Side-chain swaps in a minibinder against a Pseudomonas NlpC/P60 protein

A tryptophan, with its broad ring and a nitrogen able to donate a hydrogen bond, stands out at the site addressed here on an NlpC/P60 domain-containing protein from Pseudomonas. It lies among strands rich in aromatic residues, bordered by loops. A 79-residue minibinder faces this surface with its first and third helices.

Target sequence: MLFDTITSLQIINVFDHGVPNMERIGIYVKEPCDLGEYCLFIGLPAADGSTSPIKDHMLWFGNGFVNPGDWLFVYTASGNTTIHPNGLPSAGSSISPRLISIHWGKDHTIFQNRALVPMLIRMNGLSTPAAPKPSYQGPSNLTQHRLF

Starting binder: GKTDKELGDELLDELLQAIAALAKKPIEALDALGEELKKQIAESSGEIKKAYQMALSAVQLFKIGHKDFEKRLKKYGVN

Structure prediction before any mutation:
Amino acid sequence: MLFDTITSLQIINVFDHGVPNMERIGIYVKEPCDLGEYCLFIGLPAADGSTSPIKDHMLWFGNGFVNPGDWLFVYTASGNTTIHPNGLPSAGSSISPRLISIHWGKDHTIFQNRALVPMLIRMNGLSTPAAPKPSYQGPSNLTQHRLF
Amino acid sequence: GKTDKELGDELLDELLQAIAALAKKPIEALDALGEELKKQIAESSGEIKKAYQMALSAVQLFKIGHKDFEKRLKKYGVN
């Protein structure tokens, strides 16, 4: 099965492979998009040129609009999201480019032996059940607390 | 042939790779690339000029990230 090529975001490199707290994925924004449509996996390349995601390594960015010229630094370690708005304006944009640092929150580095690669995936479909209705008995003086 | 936009996009891709290759170099290497990009901006037009402008913006953002990187090195005790 062939996936469409992602044109809005481009992984440029992994920086500081294996360096604790500095290891990060550099992503360049080429077109306006909502990060909420994308997620990252960690992939294992095979000899045939394919790459397979490995278990338990998925990051959903959450919603956030980005513009051409913005950069994402996705640190593998823990930390707070920071935004640096001091880039030069990109052509065709009224907003100065930003450096957006986000954190995956892993307790160890991922890319130290350079065997693994990041995989950027645009989610093209979703299937999820309706949220379960909470069990409800009313206020606590006579009832159980609502789970929601 | 390729359109002006396609040529600009290819140039930008090359420049972004060049900038990424400087990530571990002293900040002066980014400064030197920034000065060359300013020269190319002055000497170009159209989509090629836009590609150089976007690359220059990327150099500035990488310089900001380089300073943040230095703070992280100090914070975690790396000399």
């Amino acid at each position: 099965m062939l996936f469409d090529t992602i044109t809005s975001l481009q992984i440029i490199n992994v920086f500081d492979h294996g360096v604790p707290n500095m290891e990060r994925i550099g992503i360049y924004v080429k077109e306006p998009c909502d990060l909420g449509e994308y997620c990252l996996f960690i992939g294992l390349p095979a000899a045939d040129g394919s790459t397979s995601p490995i278990k338990d390594h998925m990051l959903w960015f959450g919603n956030g609009f980005v513009n051409p010229g913005d950069w994402l630094f996705v640190y593998t370690a823990s930390g707070n999201t920071t935004i640096h708005p001091n880039g030069l304006p990109s052509a065709g944009s009224s907003i100065s480019p930003r450096l957006i640092s986000i954190h995956w929150g892993k307790d160890h580095t991922i890319f130290q032996n350079r065997a693994l690669v990041p995989m950027l995936i645009r989610m093209n479909g979703l299937s999820t059940p309706a949220a379960p209705k909470p069990s409800y008995q009313g206020p606590s003086n006579l009832t159980q607390h609502r789970l929601f | 042939g390729k359109t002006d936009k396609e040529l600009g996009d290819e140039l930008l891709d090359e420049l972004l790779q060049a900038i990424a290759a400087l990530a571990k170099k002293p900040i002066e290497a980014l400064d030197a690339l920034g000065e060359e990009l300013k020269k190319q901006i002055a000497e170009s037009s159209g989509e090629i000029k836009k590609a150089y402008q976007m690359a220059l913006s990327a150099v500035q953002l990488f310089k900001i990230g380089h300073k943040d990187f230095e703070k992280r090195l100090k914070k975690y005790g790396v000399n």

The structures and effects on binding all come from a predictive model, so they are plausible estimates at best, with no measurement behind them. Each round tries a swap on the parent sequence, meaning the best design so far.

Round 1. What does D68→E do on helix 3 of the binder? Prediction: Binding is expected to stay about the same. The aspartate only grazes target Y75 and H84, while the longer glutamate rests against H84. The charge is conserved and the closer contact brings no evident benefit, so D68 stays.

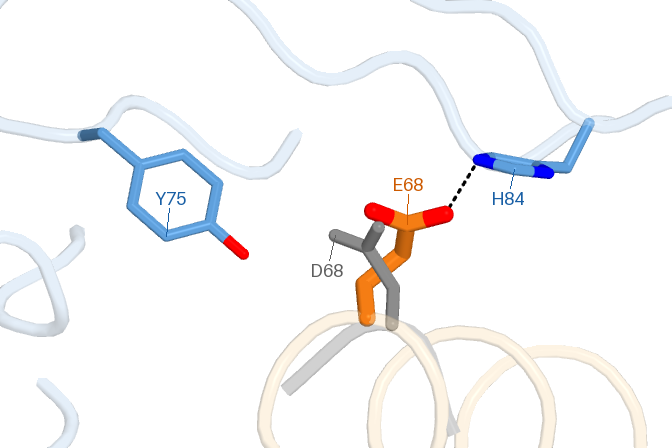
D68→E is shown with the old side chain in gray, the new one in orange, and target Y75 and H84 in blue. Each close-up shows one of several predicted models, with close polar atoms joined by dashes; the text goes by what most predictions agree on, which may be fewer bonds.

Round 2. How does L12→I fare on helix 1? Prediction: The swap is predicted to impair binding. Leucine lies against Y28 on a target strand, whereas the isoleucine variant cannot be placed on the target with confidence. Branching nearer the backbone may spoil the fit to the ring, and the parent sequence keeps L12.

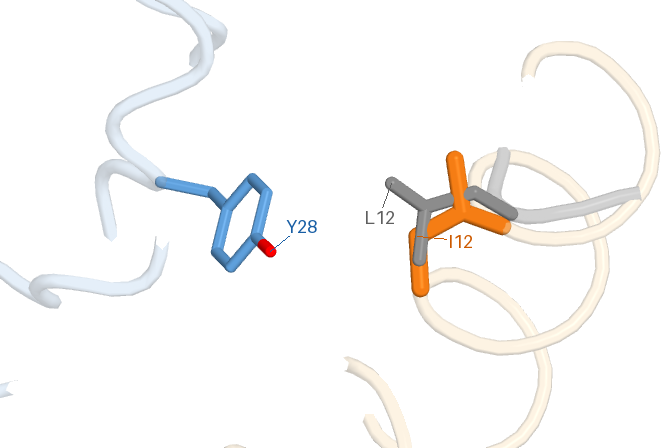
L12→I is shown beside target Y28.

Round 3. What follows from Q60→W on helix 3? Prediction: Modelled binding is impaired. Glutamine leans on target L88, but with tryptophan no reliable arrangement of the complex emerges. A large, rigid ring may be hard to accommodate beside this loop. Q60 is retained.

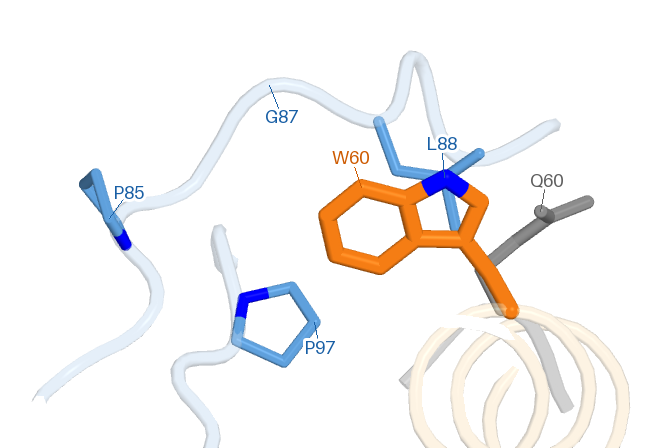
Q60→W appears with target P85, G87, L88 and P97.

Round 4. What is the effect of F62→V on helix 3? Prediction: It is expected to impair binding. Phenylalanine nestles among the target's aromatic F15, W71 and F73. The valine variant's position is too uncertain to assign contacts, though so short a side chain probably cannot span that cluster. F62 remains.

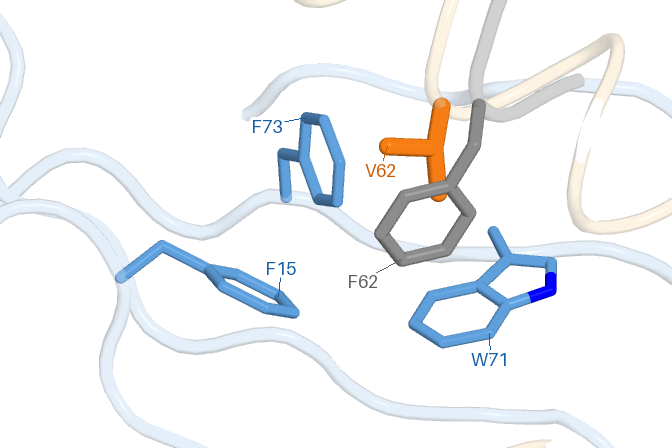
F62→V is drawn with target F15, W71 and F73.

Round 5. How does the design respond to F69→N on helix 3? Prediction: Binding is predicted to improve greatly. Phenylalanine contacts target M22, and asparagine preserves that contact while adding a hydrogen bond to target Y75. This spot seems to suit a side chain that can engage polar groups as well as touch the methionine. N69 enters the parent sequence.

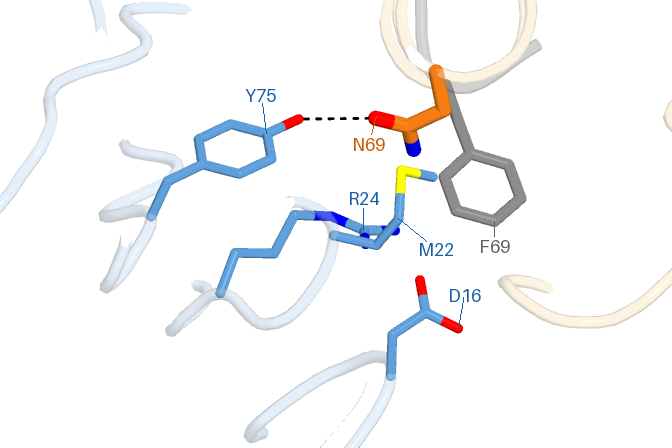
F69→N is shown among target D16, M22, R24 and Y75.

Round 6. What happens with A23→L on helix 1? Prediction: Computed binding is severely impaired. Both side chains meet target F15, and elsewhere binder M54 gains a contact with target P68. The bulkier leucine may push the binder into a less favorable seating, which would account for the change elsewhere. A23 is kept.

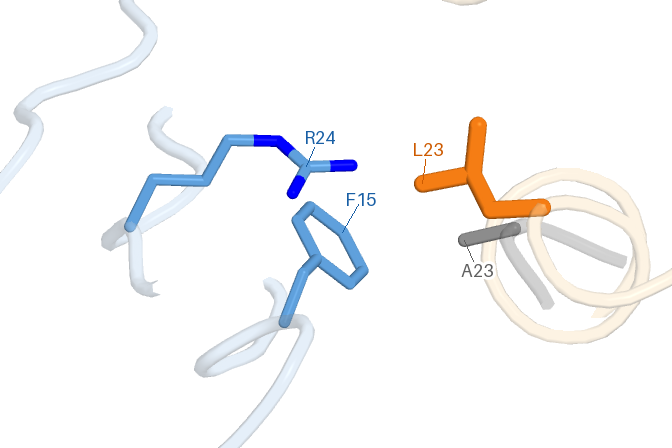
A23→L appears beside target F15 and R24.

Round 7. What comes of L73→F on helix 3? Prediction: The swap is modelled to impair binding. Phenylalanine touches target M22 as leucine does, but binder N69, a helical turn away, loses its own contact with that methionine. The ring may crowd a surface that the two positions share. L73 stays in place.

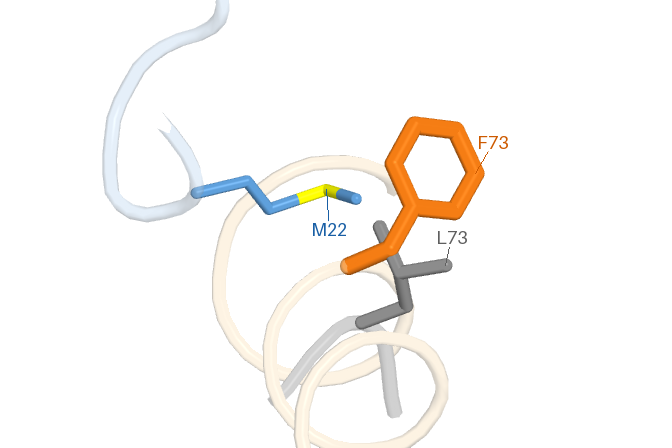
L73→F is drawn next to target M22.

Round 8. Where does L56→V on helix 3 leave the design? Prediction: Computed binding is essentially unchanged. Leucine and valine each only brush target L88, so the position probably contributes little to the interface. The parent sequence continues with L56.

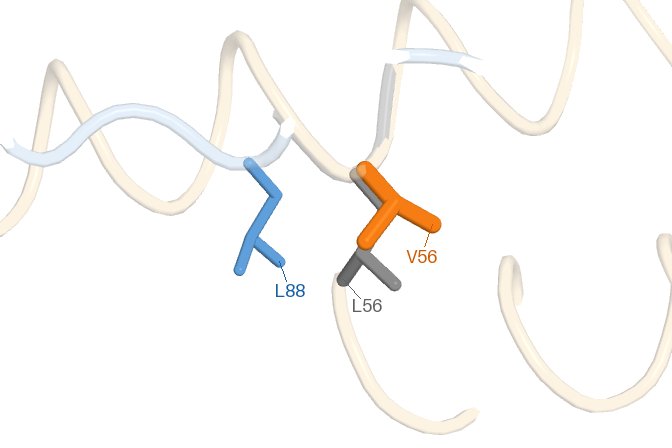
L56→V is shown near target L88.

Round 9. How does R72→M play out on helix 3? Prediction: It is predicted to impair binding sharply. Arginine lies along target M22 and Y75 and forms a hydrogen bond with H103. Methionine touches target N21 and M22, giving up both Y75 and the hydrogen bond. Its nonpolar chain apparently cannot stand in for arginine's polar tip, and R72 is retained.

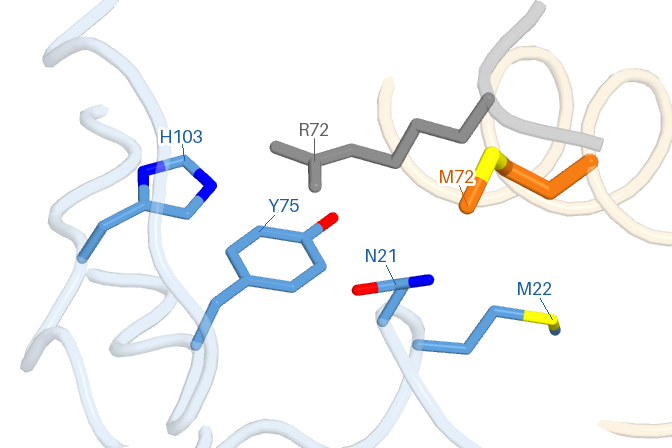
R72→M appears with target N21, M22, Y75 and H103.

Round 10. What does S57→T bring on helix 3? Prediction: Binding is expected to be strongly impaired. Serine skims target L88 and P97, while threonine presses against P97. The added methyl group may crowd the loop, and threonine is also less comfortable in a helix, though the contacts alone do not explain so large an effect. S57 remains.

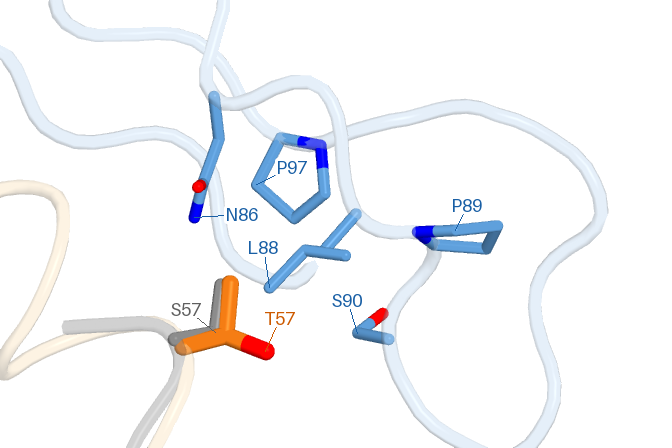
S57→T is drawn with target N86, L88, P89, S90 and P97.

Round 11. What is the result of A58→Y on helix 3? Prediction: The swap greatly impairs modelled binding. Alanine sits directly against target W71, and the tyrosine variant yields no dependable bound structure. Where a methyl group already reaches the tryptophan, there is probably too little room for a whole ring. The swap is dropped.

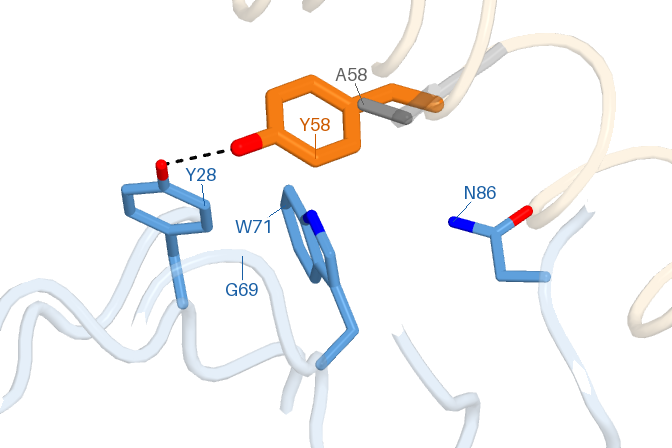
A58→Y is shown with target Y28, G69, W71 and N86.

Round 12. How does I64→L on helix 3 affect the design? Prediction: Binding is predicted to be heavily impaired. In the parent sequence, isoleucine rests on H84 in a target strand, whereas leucine meets the loop residue N86 instead. As the two side chains match in size and are both nonpolar, shape is the likely cause. I64 is kept.

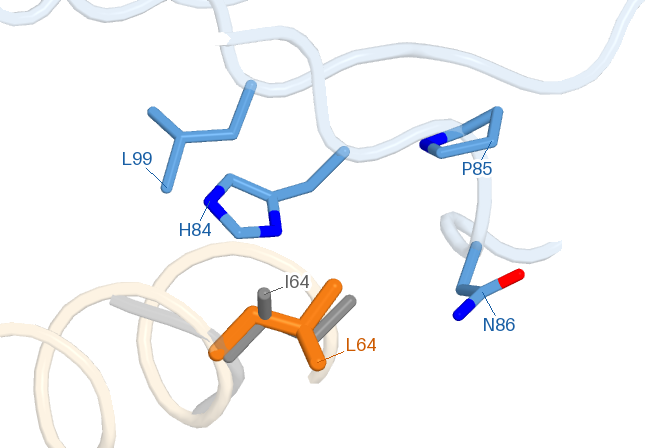
I64→L appears among target H84, P85, N86 and L99.

Round 13. What does D13→G do on helix 1? Prediction: It is computed to impair binding markedly. Aspartate makes only glancing contact with target Q10 and K30, and glycine has no lasting contact at all. That small loss hardly explains the outcome, so glycine's flexibility may be unsettling the helix that carries binder L12 and L16. D13 stays.

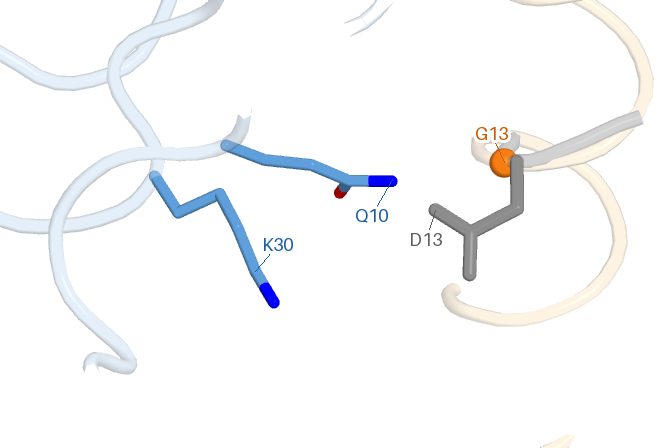
D13→G is drawn beside target Q10 and K30.

Round 14. What follows from N69→R on helix 3? Prediction: The swap is predicted to improve binding. Arginine gives up asparagine's hydrogen bond to target Y75, keeps the M22 contact and reaches target D16 to form a salt bridge. Elsewhere, binder D68 now hydrogen-bonds to Y75, and binder I64 gains contact with target L99. Together these gains seem to outweigh the nearby positive charge of target R24. R69 is carried forward.

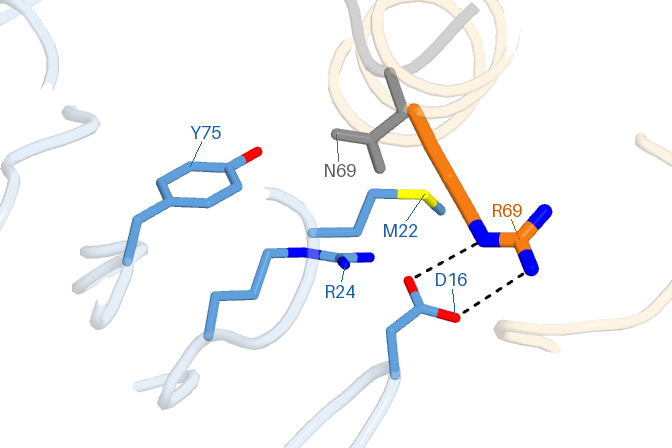
N69→R is shown with target D16, M22, R24 and Y75.

Round 15. How does L61→N fare on helix 3? Prediction: Modelled binding is impaired. Leucine fits among target W71, G87, P97, R98 and L99. Of these, asparagine keeps only W71 and P97, while adding a hydrogen bond to the backbone of target G69. That bond probably fails to repay the lost nonpolar contact, and L61 remains.

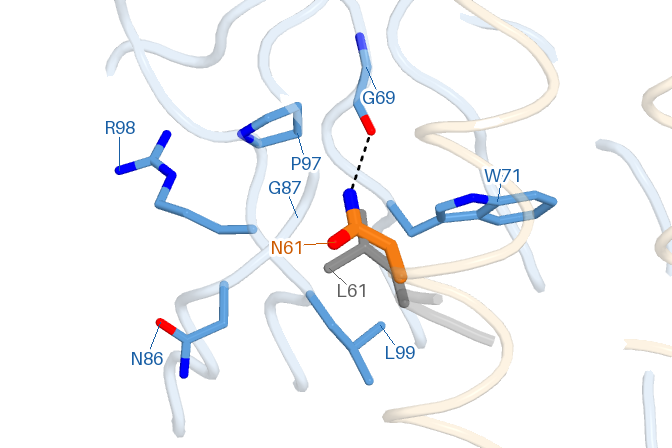
L61→N appears with target G69, W71, G87, P97, R98 and L99.

Round 16. What happens with A58→S on helix 3? Prediction: Binding is expected to improve. Serine preserves alanine's contact with target W71 and adds a hydrogen bond to it, presumably through the ring nitrogen. Unlike tyrosine, it seems to offer a hydroxyl small enough for the space. Although a salt bridge between binder D13 and target K30 is lost, S58 joins the parent sequence.

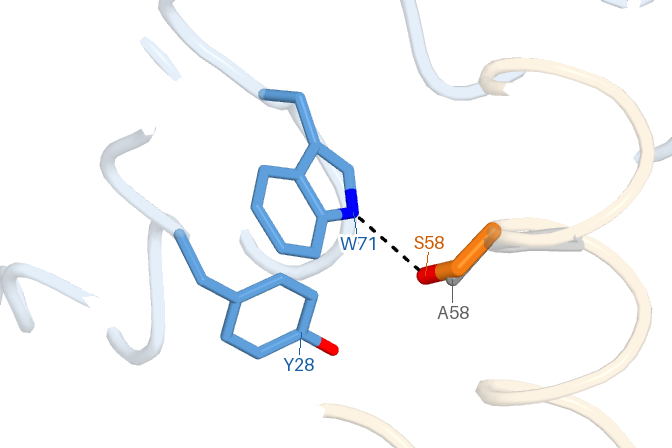
A58→S is drawn beside target Y28 and W71.

The best design overall differs from the start by A58→S + F69→R, with position 69 passing through asparagine on the way. It is predicted to bind far better than the starting binder, and its interface is modelled with confidence.

Final binder: GKTDKELGDELLDELLQAIAALAKKPIEALDALGEELKKQIAESSGEIKKAYQMALSSVQLFKIGHKDREKRLKKYGVN

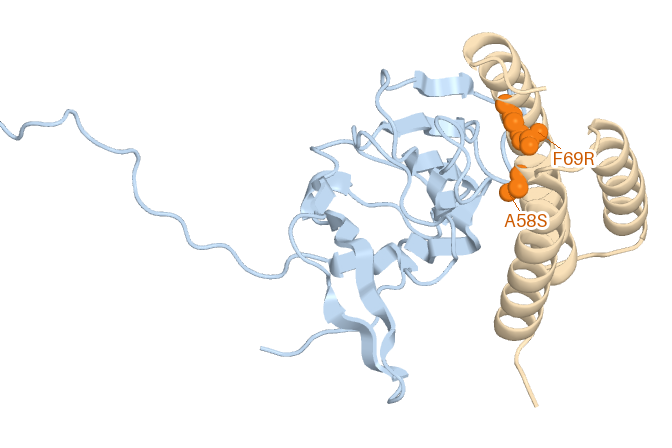
The whole final complex is shown with the target in pale blue, the binder in pale orange, and the side chains changed by A58→S + F69→R as orange spheres.

What does this target want from a binder? The predictions favor closely fitted nonpolar side chains over its strands. On helix 1, L12 and L16 cover target Y28, while the small A20 and A23 lie against target F15. On helix 3, the aromatic F62 meets target F15, W71 and F73, L61 lies along target P97 to L99, and I64 rests on target H84. Further along, L73 suits the target's loop residue M22.

They also favor polar side chains that reach a specific partner. Position 58 does best with a small serine that hydrogen-bonds to target W71. At position 69, asparagine is preferred to phenylalanine, and an arginine paired with target D16 is better still. Position 72 calls for arginine, which in the final model bonds to target H103 and the backbone of N21. Binder S57 and D68 add hydrogen bonds to target N86 and Y75, respectively.

The predictions tolerate the conservative swaps tried at binder positions 56 and 68. They argue against large rings at 58, 60 and 73, extra bulk at 23 and 57, a smaller side chain at 62, asparagine at 61 and glycine at 13. Even exchanging leucine and isoleucine at 12 or 64 is disfavored, which suggests that this surface is sensitive to a side chain's shape as well as its chemistry.